The target, a leucine-rich repeat protein from Bacteroides (possibly a single domain of it), had the sequence: SGCKALTSVTIQEGVTRIGAMAFGDCRALTSVTIPQSVMEIGQWAFSNDQLTVKCLPTSPPSPSSPAPFTLKKLYVPASSVDSYKKAWEGAYKDIIFPL

The starting design, a 75-residue minibinder, had the sequence: GSKSKKSFTIIMTFEDGSKLRVSYDEEKKGIFVQFNEDKEPIRVSEKELEELLKKYDIPKDLRNFIFENLEIVMN

Predicted complex (target, then binder):
């Protein structure tokens, strides 16, 4: 579908939650940055194996229930890598890297 | 100093380099859309925004995300 392929989304500070499947249908999307203000991310919000996500929050947003689908890469604050791996286990564990 | 204001802004970039910026302006109490950064923002109603997002083929779930966040800052 979509006649203009969305490649990047920038969400400014102030957003506190990202709903389930929010970016699941954005098939051309290669980059999303999640601002520090986000406290909740719904299931399957990121279900795209071409997508790189940068999560700026130092505490993993919750509720987190990672889907078995693969992102290309997930970047998180270096001090938070272990906490993200614990909170977002499953399919994300091997693709989480420090910013 | 400025006071903290409720706000929401999302910038969507497309393959051709064009951008669509959707924001809520607390001072003007309105939803604004900007087509690329060199054009003036345009005030839109919620219905007009929905029609515009559909025209740009923004998926339903992303449209829902946008409206949820607009609702939060407008209330």

The site combined an exposed strand edge, its flanking loops and a nearby hydrophobic patch. The binder's first strand paired with the target backbone from Ala5 to Gln12, while its second helix covered target Ile11, Val15, Ile18, Ala22 and Phe23. Every structure and outcome here was computed, and nothing was measured. Each variant was built on the running best and compared with it.

Ile11Ser with Glu68Asp left the modelled interaction about as strong as in the starting design. Binder position 11 hydrogen-bonded to target Thr10 through its backbone, which serine could do as well as isoleucine. Neither acid at position 68, in the second helix, made a steady contact.

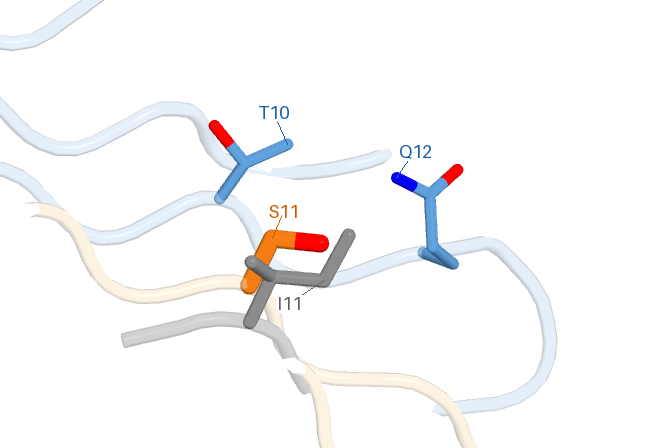
Ile11Ser is shown near target Thr10 and Gln12, with the old side chain gray, the new one orange and target residues blue. Only one of the repeated predictions is pictured each time, with dashes for its possible hydrogen bonds; the text counts only contacts that most of the models share.

Phe14Tyr performed on a par with the running best in silico. At the end of the binder's first strand, phenylalanine had rested against target Lys4, Ala5 and Leu6. Tyrosine kept Lys4 and Leu6, and its hydroxyl brought no new hydrogen bond to the target.

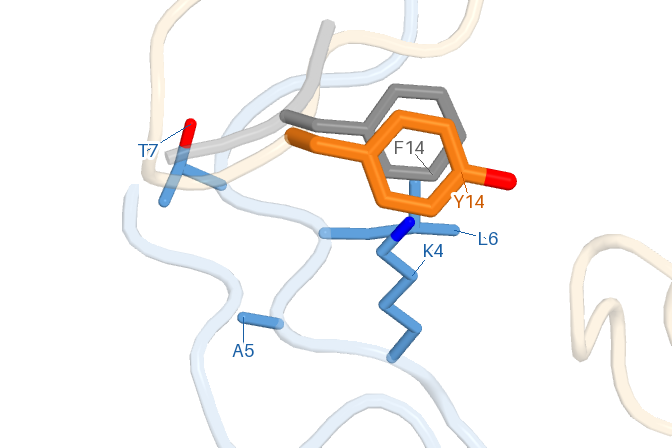
Phe14Tyr is shown beside target Lys4, Ala5, Leu6 and Thr7.

With Ile11Leu and Phe14Met, the modelled interaction got weaker, and the binder could not be placed reliably. Leucine favors strands less than isoleucine, and methionine replaced a rigid ring with a flexible chain. Either could have unsettled the paired strand.

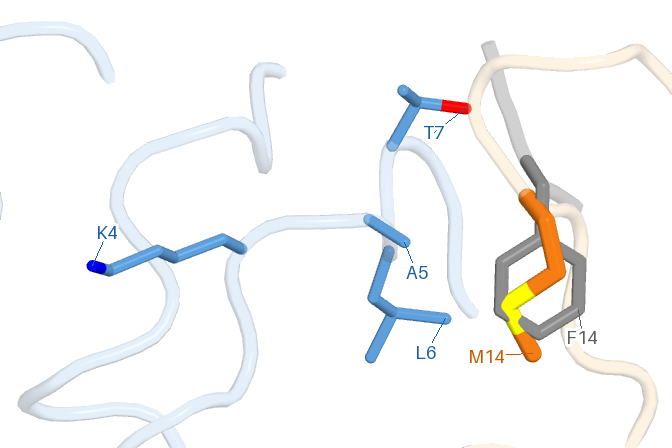
Phe14Met is shown with target residues Lys4 through Thr7.

The combination of Phe8Leu, Lys55Ser, Pro59Asp and Glu68Lys underperformed in silico and gave no dependable pose. Binder Phe8 had touched target Val15, and binder Pro59 had sat in a loop against target Asp25 and Cys26, while the other two positions had lacked steady contacts. An aspartate beside target Asp25 might have been repelled, although no single swap could be blamed.

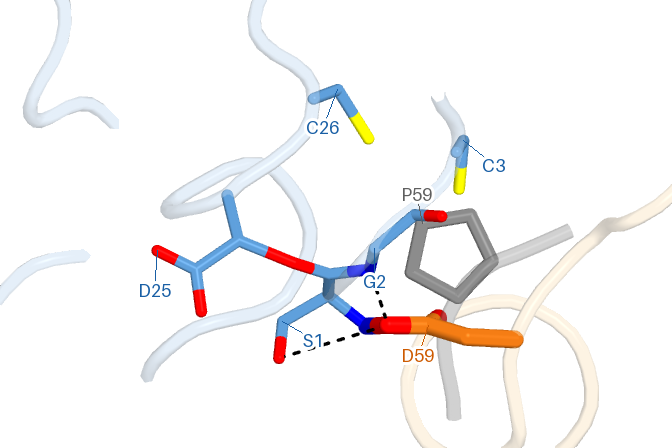
Pro59Asp is shown near target Gly2, Cys3, Asp25 and Cys26.

Phe14Leu alone weakened the modelled interaction, leaving the binder's position uncertain. Leucine is also hydrophobic, so hydrophobicity was evidently not enough here. Its branched shape may have fitted target Lys4 to Leu6 less well than a flat ring.

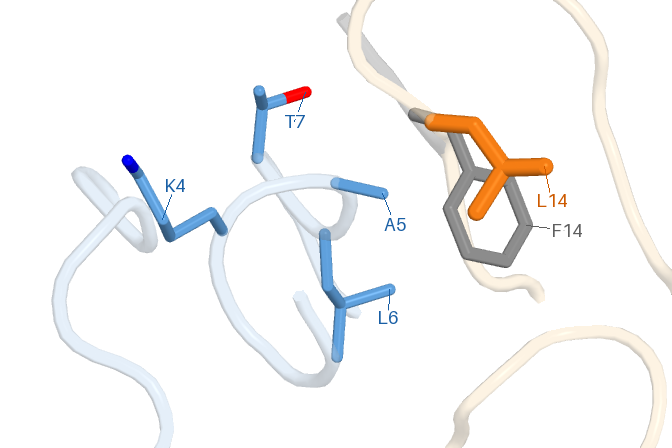
Phe14Leu is shown against target Lys4, Ala5, Leu6 and Thr7.

A variant carrying Glu15Asp and Leu62Asn underperformed in silico, with no trustworthy placement. Binder Glu15, just past the first strand, had formed a backbone hydrogen bond with target Ala5 and touched Ala5 and Thr7. Binder Leu62, in the second helix, had met target Phe23. Shortening the former or setting a polar amide against that aromatic ring could each have been costly.

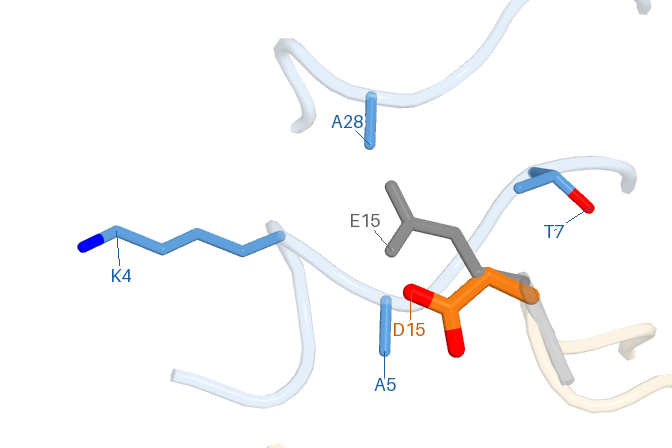
Glu15Asp is shown among target Lys4, Ala5, Thr7 and Ala28.

Thr13Ile and Phe65Leu together made little difference to the modelled interaction. In the first strand, isoleucine preserved the backbone bonds to target Thr7 and Ser8 and added a contact with Ser8. In the second helix, leucine reached only target Ile18, whereas phenylalanine had also covered target Ile11 and Val15. Gains and losses may have cancelled, or both may have been minor.

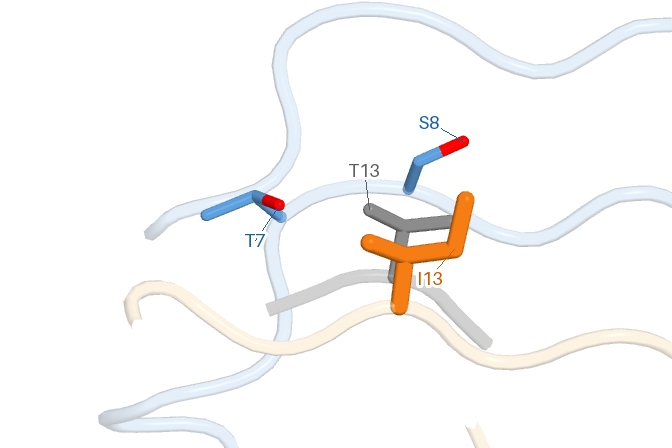
Thr13Ile is shown across from target Thr7 and Ser8.

Asp61Asn outperformed the starting design in silico and became the running best. In the binder's second helix, the aspartate had touched target Ala22 while lying close to the like charge of target Asp25. Asparagine kept Ala22, touched target Met21 and hydrogen-bonded to the Met21 backbone. Removing the repulsion with a similarly sized hydrogen-bond donor probably explained the gain.

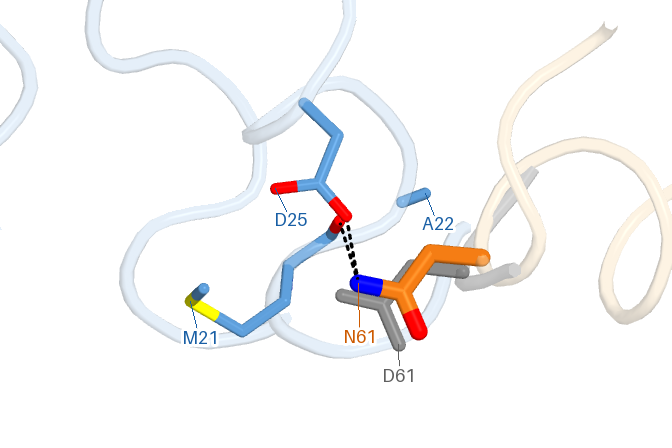
Asp61Asn is shown with target Met21, Ala22 and Asp25.

The modelled interaction held steady with Asp57Thr and Phe65Leu, which were not retained. Threonine in the binder's loop touched target Cys3, as aspartate did in the running best. Leucine again gave up target Ile11 and Val15 while keeping Ile18, suggesting that the full ring at position 65 was dispensable.

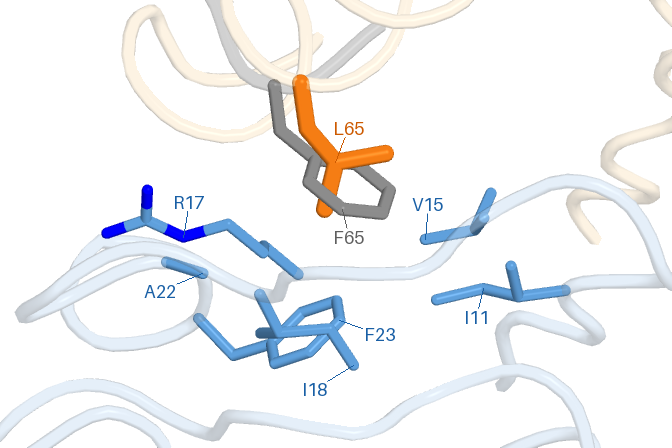
Phe65Leu is shown amid target Ile11, Val15, Ile18, Ala22 and Phe23.

Met12Gln with Glu68Pro underperformed by a wide margin in silico, and no reliable complex emerged. Binder Met12 had lain against target Leu6, a hydrophobic partner poorly suited to glutamine. Binder Glu68 had only grazed target Arg17, but proline there could have distorted the second helix. Both explanations remained open.

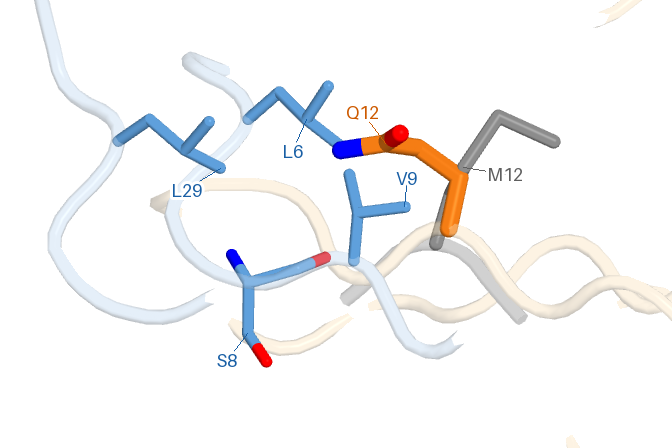
Met12Gln, with the variant laid onto the earlier design's pose, is shown near target Leu6, Ser8, Val9 and Leu29.

Thr13Val and Leu62Phe strengthened the modelled interaction, and both were carried forward. Valine, a good strand former, kept the backbone bonds to target Thr7 and Ser8 and added a contact with Ser8. Phenylalanine retained leucine's contacts with target Phe23 and Cys26 and also reached target Val9, plausibly filling the hydrophobic patch more fully. The credit could not be divided, and the gain came even though binder Asn61 lost its hydrogen bond to target Met21.

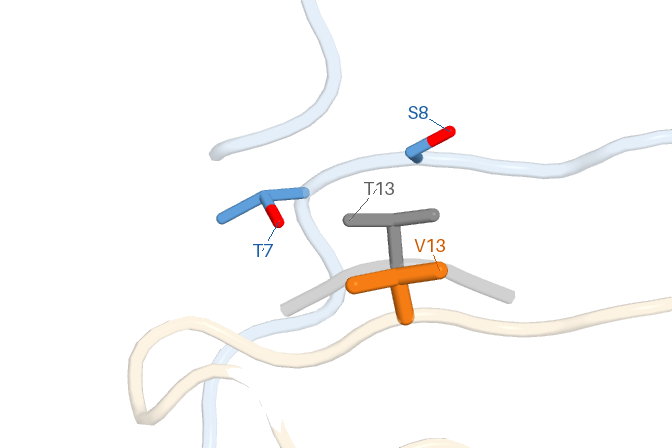
Thr13Val is shown opposite target Thr7 and Ser8.

Together, Phe8Val, Phe14Asn, Glu15Arg and Asp57Asn outperformed the running best in silico and replaced it. Binder Asn14 traded the ring's contact with target Leu6 for hydrogen bonds to the backbone of Lys4 and Leu6. Binder Arg15 kept the backbone pairing with target Ala5 and added a bond to the backbone of target Gly2. Binder Asn57 settled against target Lys4, whereas Val8 only brushed target Val15 and lost Gly14. Elsewhere, binder Ser7 bonded to the backbone of target Glu13, and binder Ser18 regained a bond to target Lys4 seen in the starting design. Polar groups satisfying the exposed loop backbone seemed a likely benefit, but none of the swaps was isolated.

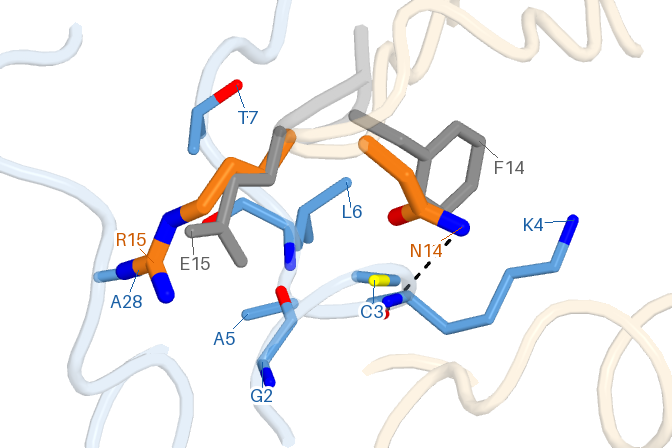
Phe14Asn and Glu15Arg are shown along target Gly2 through Thr7.

The modelled interaction became much weaker with Val13Trp, Asn14Gln, Phe62Leu and Asn69Ser, and the pose was unresolved. Tryptophan added bulk to the paired strand, glutamine lengthened the amide that had bonded to target Lys4 and Leu6, and leucine removed the ring that had reached target Val9. Binder Asn69, in the second helix, had bonded to the backbone of target Thr16 and Arg17, which serine may have been too short to reach. The individual costs were unknown.

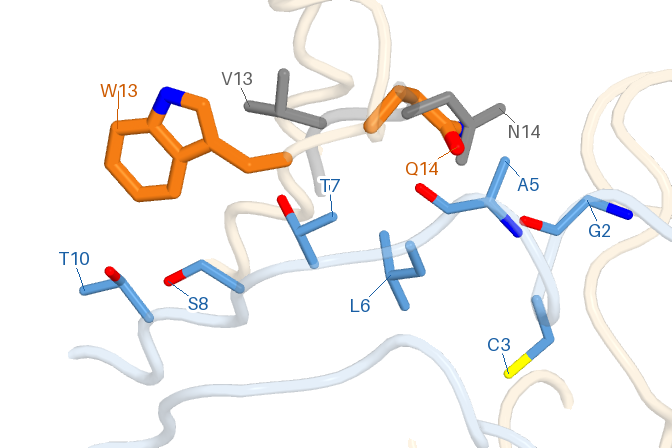
Val13Trp and Asn14Gln are shown near target Ala5, Leu6, Thr7 and Ser8.

Asn61Asp plus Asn69Ala underperformed heavily in silico and yielded no credible placement. The first swap restored a negative charge to the position that had touched target Met21, near Asp25. The second removed the amide bonded to target Thr16 and Arg17. The helix may therefore have been loosened at both ends.

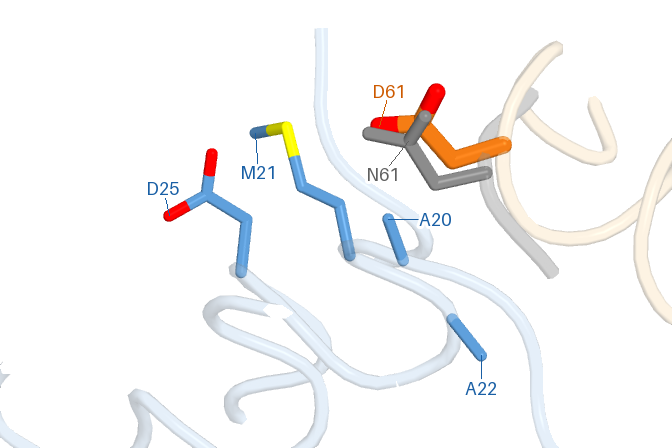
Asn61Asp is shown beside target Ala20, Met21, Ala22 and Asp25.

Phe65Val roughly matched the running best in silico and was not kept. Valine held on to target Ile18 and Ala22 but lost target Ile11, Val15 and Arg17, while binder Asn69 picked up a contact with Val15. As with leucine, a smaller hydrophobic side chain appeared sufficient.

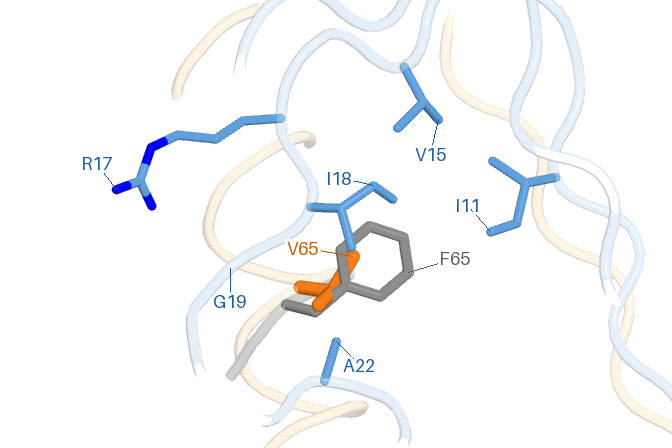
Phe65Val is shown with target Ile11, Val15, Arg17, Ile18 and Ala22.

Ser18Gly made the modelled interaction weaker. The serine, in the binder's second strand, had hydrogen-bonded to target Lys4, and glycine made no steady contact. Binder Asn14 also lost its contact with Lys4 and its bond to target Leu6, though it gained a backbone bond to target Thr7. The serine may thus have helped organize the neighboring polar network.

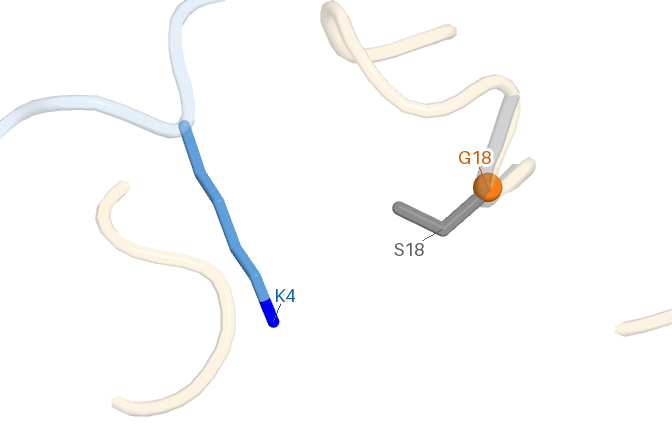
Ser18Gly is shown next to target Lys4.

A variant with Ile10Leu, Val13Lys, Tyr56Phe and Asn61Ser underperformed severely in silico and could not be positioned with confidence. Binder Ile10 had touched target Val15, Val13 had lain against target Ser8, and Asn61 had met target Met21. Binder Tyr56, in the first helix, had hardly reached target Lys4. Losing two beta-branched residues might have destabilized the pairing strand, but the cause was not isolated.

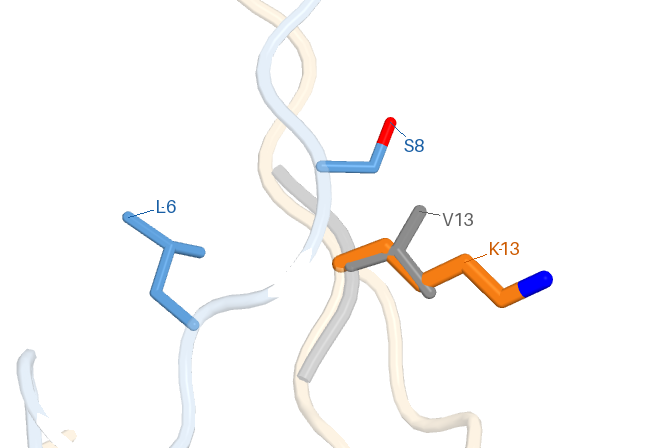
Val13Lys is shown near target Leu6 and Ser8.

With Asn14Phe and Ser18Asp, the modelled interaction weakened sharply. The restored ring touched target Ala5 and Leu6 but could not supply asparagine's hydrogen bonds. Aspartate made no steady contact, despite a charge that might have suited target Lys4, and binder Asn57 lost Lys4 as well. Since the earlier running bests had carried Phe14, the loss probably reflected disruption of the whole network around Lys4.

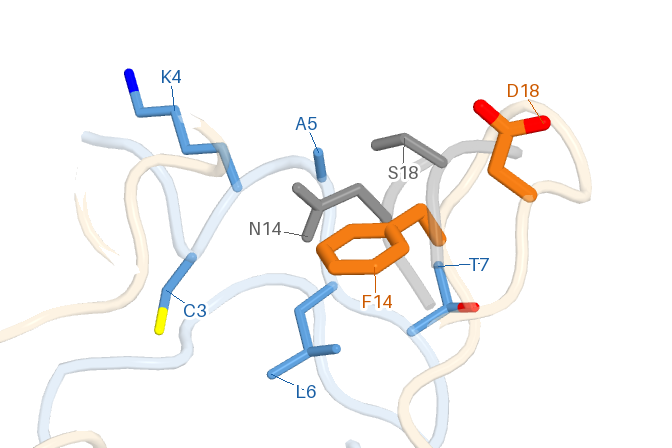
Asn14Phe and Ser18Asp are shown with target Cys3 through Thr7.

Thr9Ile, Ser18Lys, Tyr56Met and Asn61Val jointly underperformed by far in silico, leaving no clear pose. Binder Thr9 had touched target Gln12 and paired with it through the backbone, a bond that isoleucine could in principle keep, and binder Tyr56 had made little contact. Lysine at position 18 may have been repelled by target Lys4, and valine at 61 is poorly suited to a helix. Their contributions could not be separated.

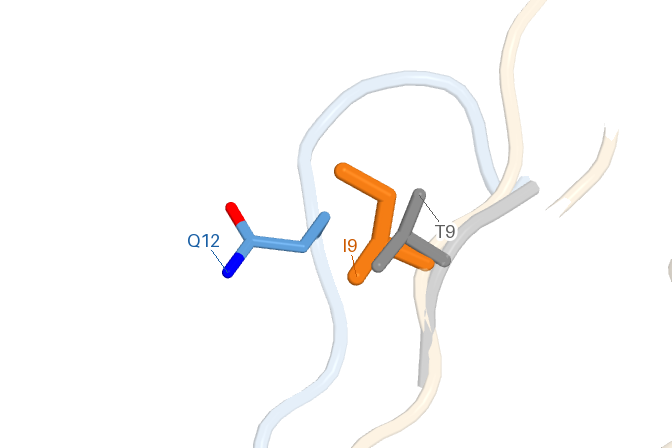
Thr9Ile is shown beside target Gln12.

The overall best design carried Phe8Val, Thr13Val, Phe14Asn, Glu15Arg, Asp57Asn, Asp61Asn and Leu62Phe. It far outperformed the starting design in silico and had a confidently predicted interface.

Its sequence was: GSKSKKSVTIIMVNRDGSKLRVSYDEEKKGIFVQFNEDKEPIRVSEKELEELLKKYNIPKNFRNFIFENLEIVMN

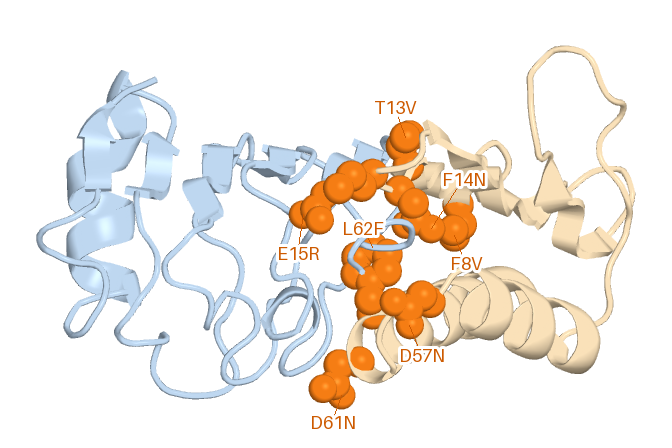
The whole final complex is shown with the target pale blue, the binder pale orange and the side chains that differ from the start as orange spheres.

Overall, the predictions favored a binder strand paired with the target's edge through positions 9, 11 and 13, with a compact beta-branched residue at 13 and hydrophobic Ile10 and Met12 facing target Val15 and Leu6. At the target loop from Gly2 to Leu6, they favored a polar network of binder Asn14, Arg15 and Ser18, with binder Asp16 forming a salt bridge to target Lys4. Of these, only Ser18 was tested by a swap on its own.

Along the second helix, the predictions favored neutral Asn61 near target Asp25, aromatic Phe62 against target Val9, Phe23 and Cys26, and Asn69 bonded to the backbone of target Thr16 and Arg17. Position 65 tolerated large or small hydrophobic side chains over target Ile18.

The clearest things to avoid were aspartate at 61, leucine at 14 and glycine at 18. On the weaker evidence of combined swaps, the predictions also disfavored aspartate at 59, tryptophan or lysine at 13, a charge at 18, polar residues at 12 or 62, a shorter side chain at 69 and proline within the helix.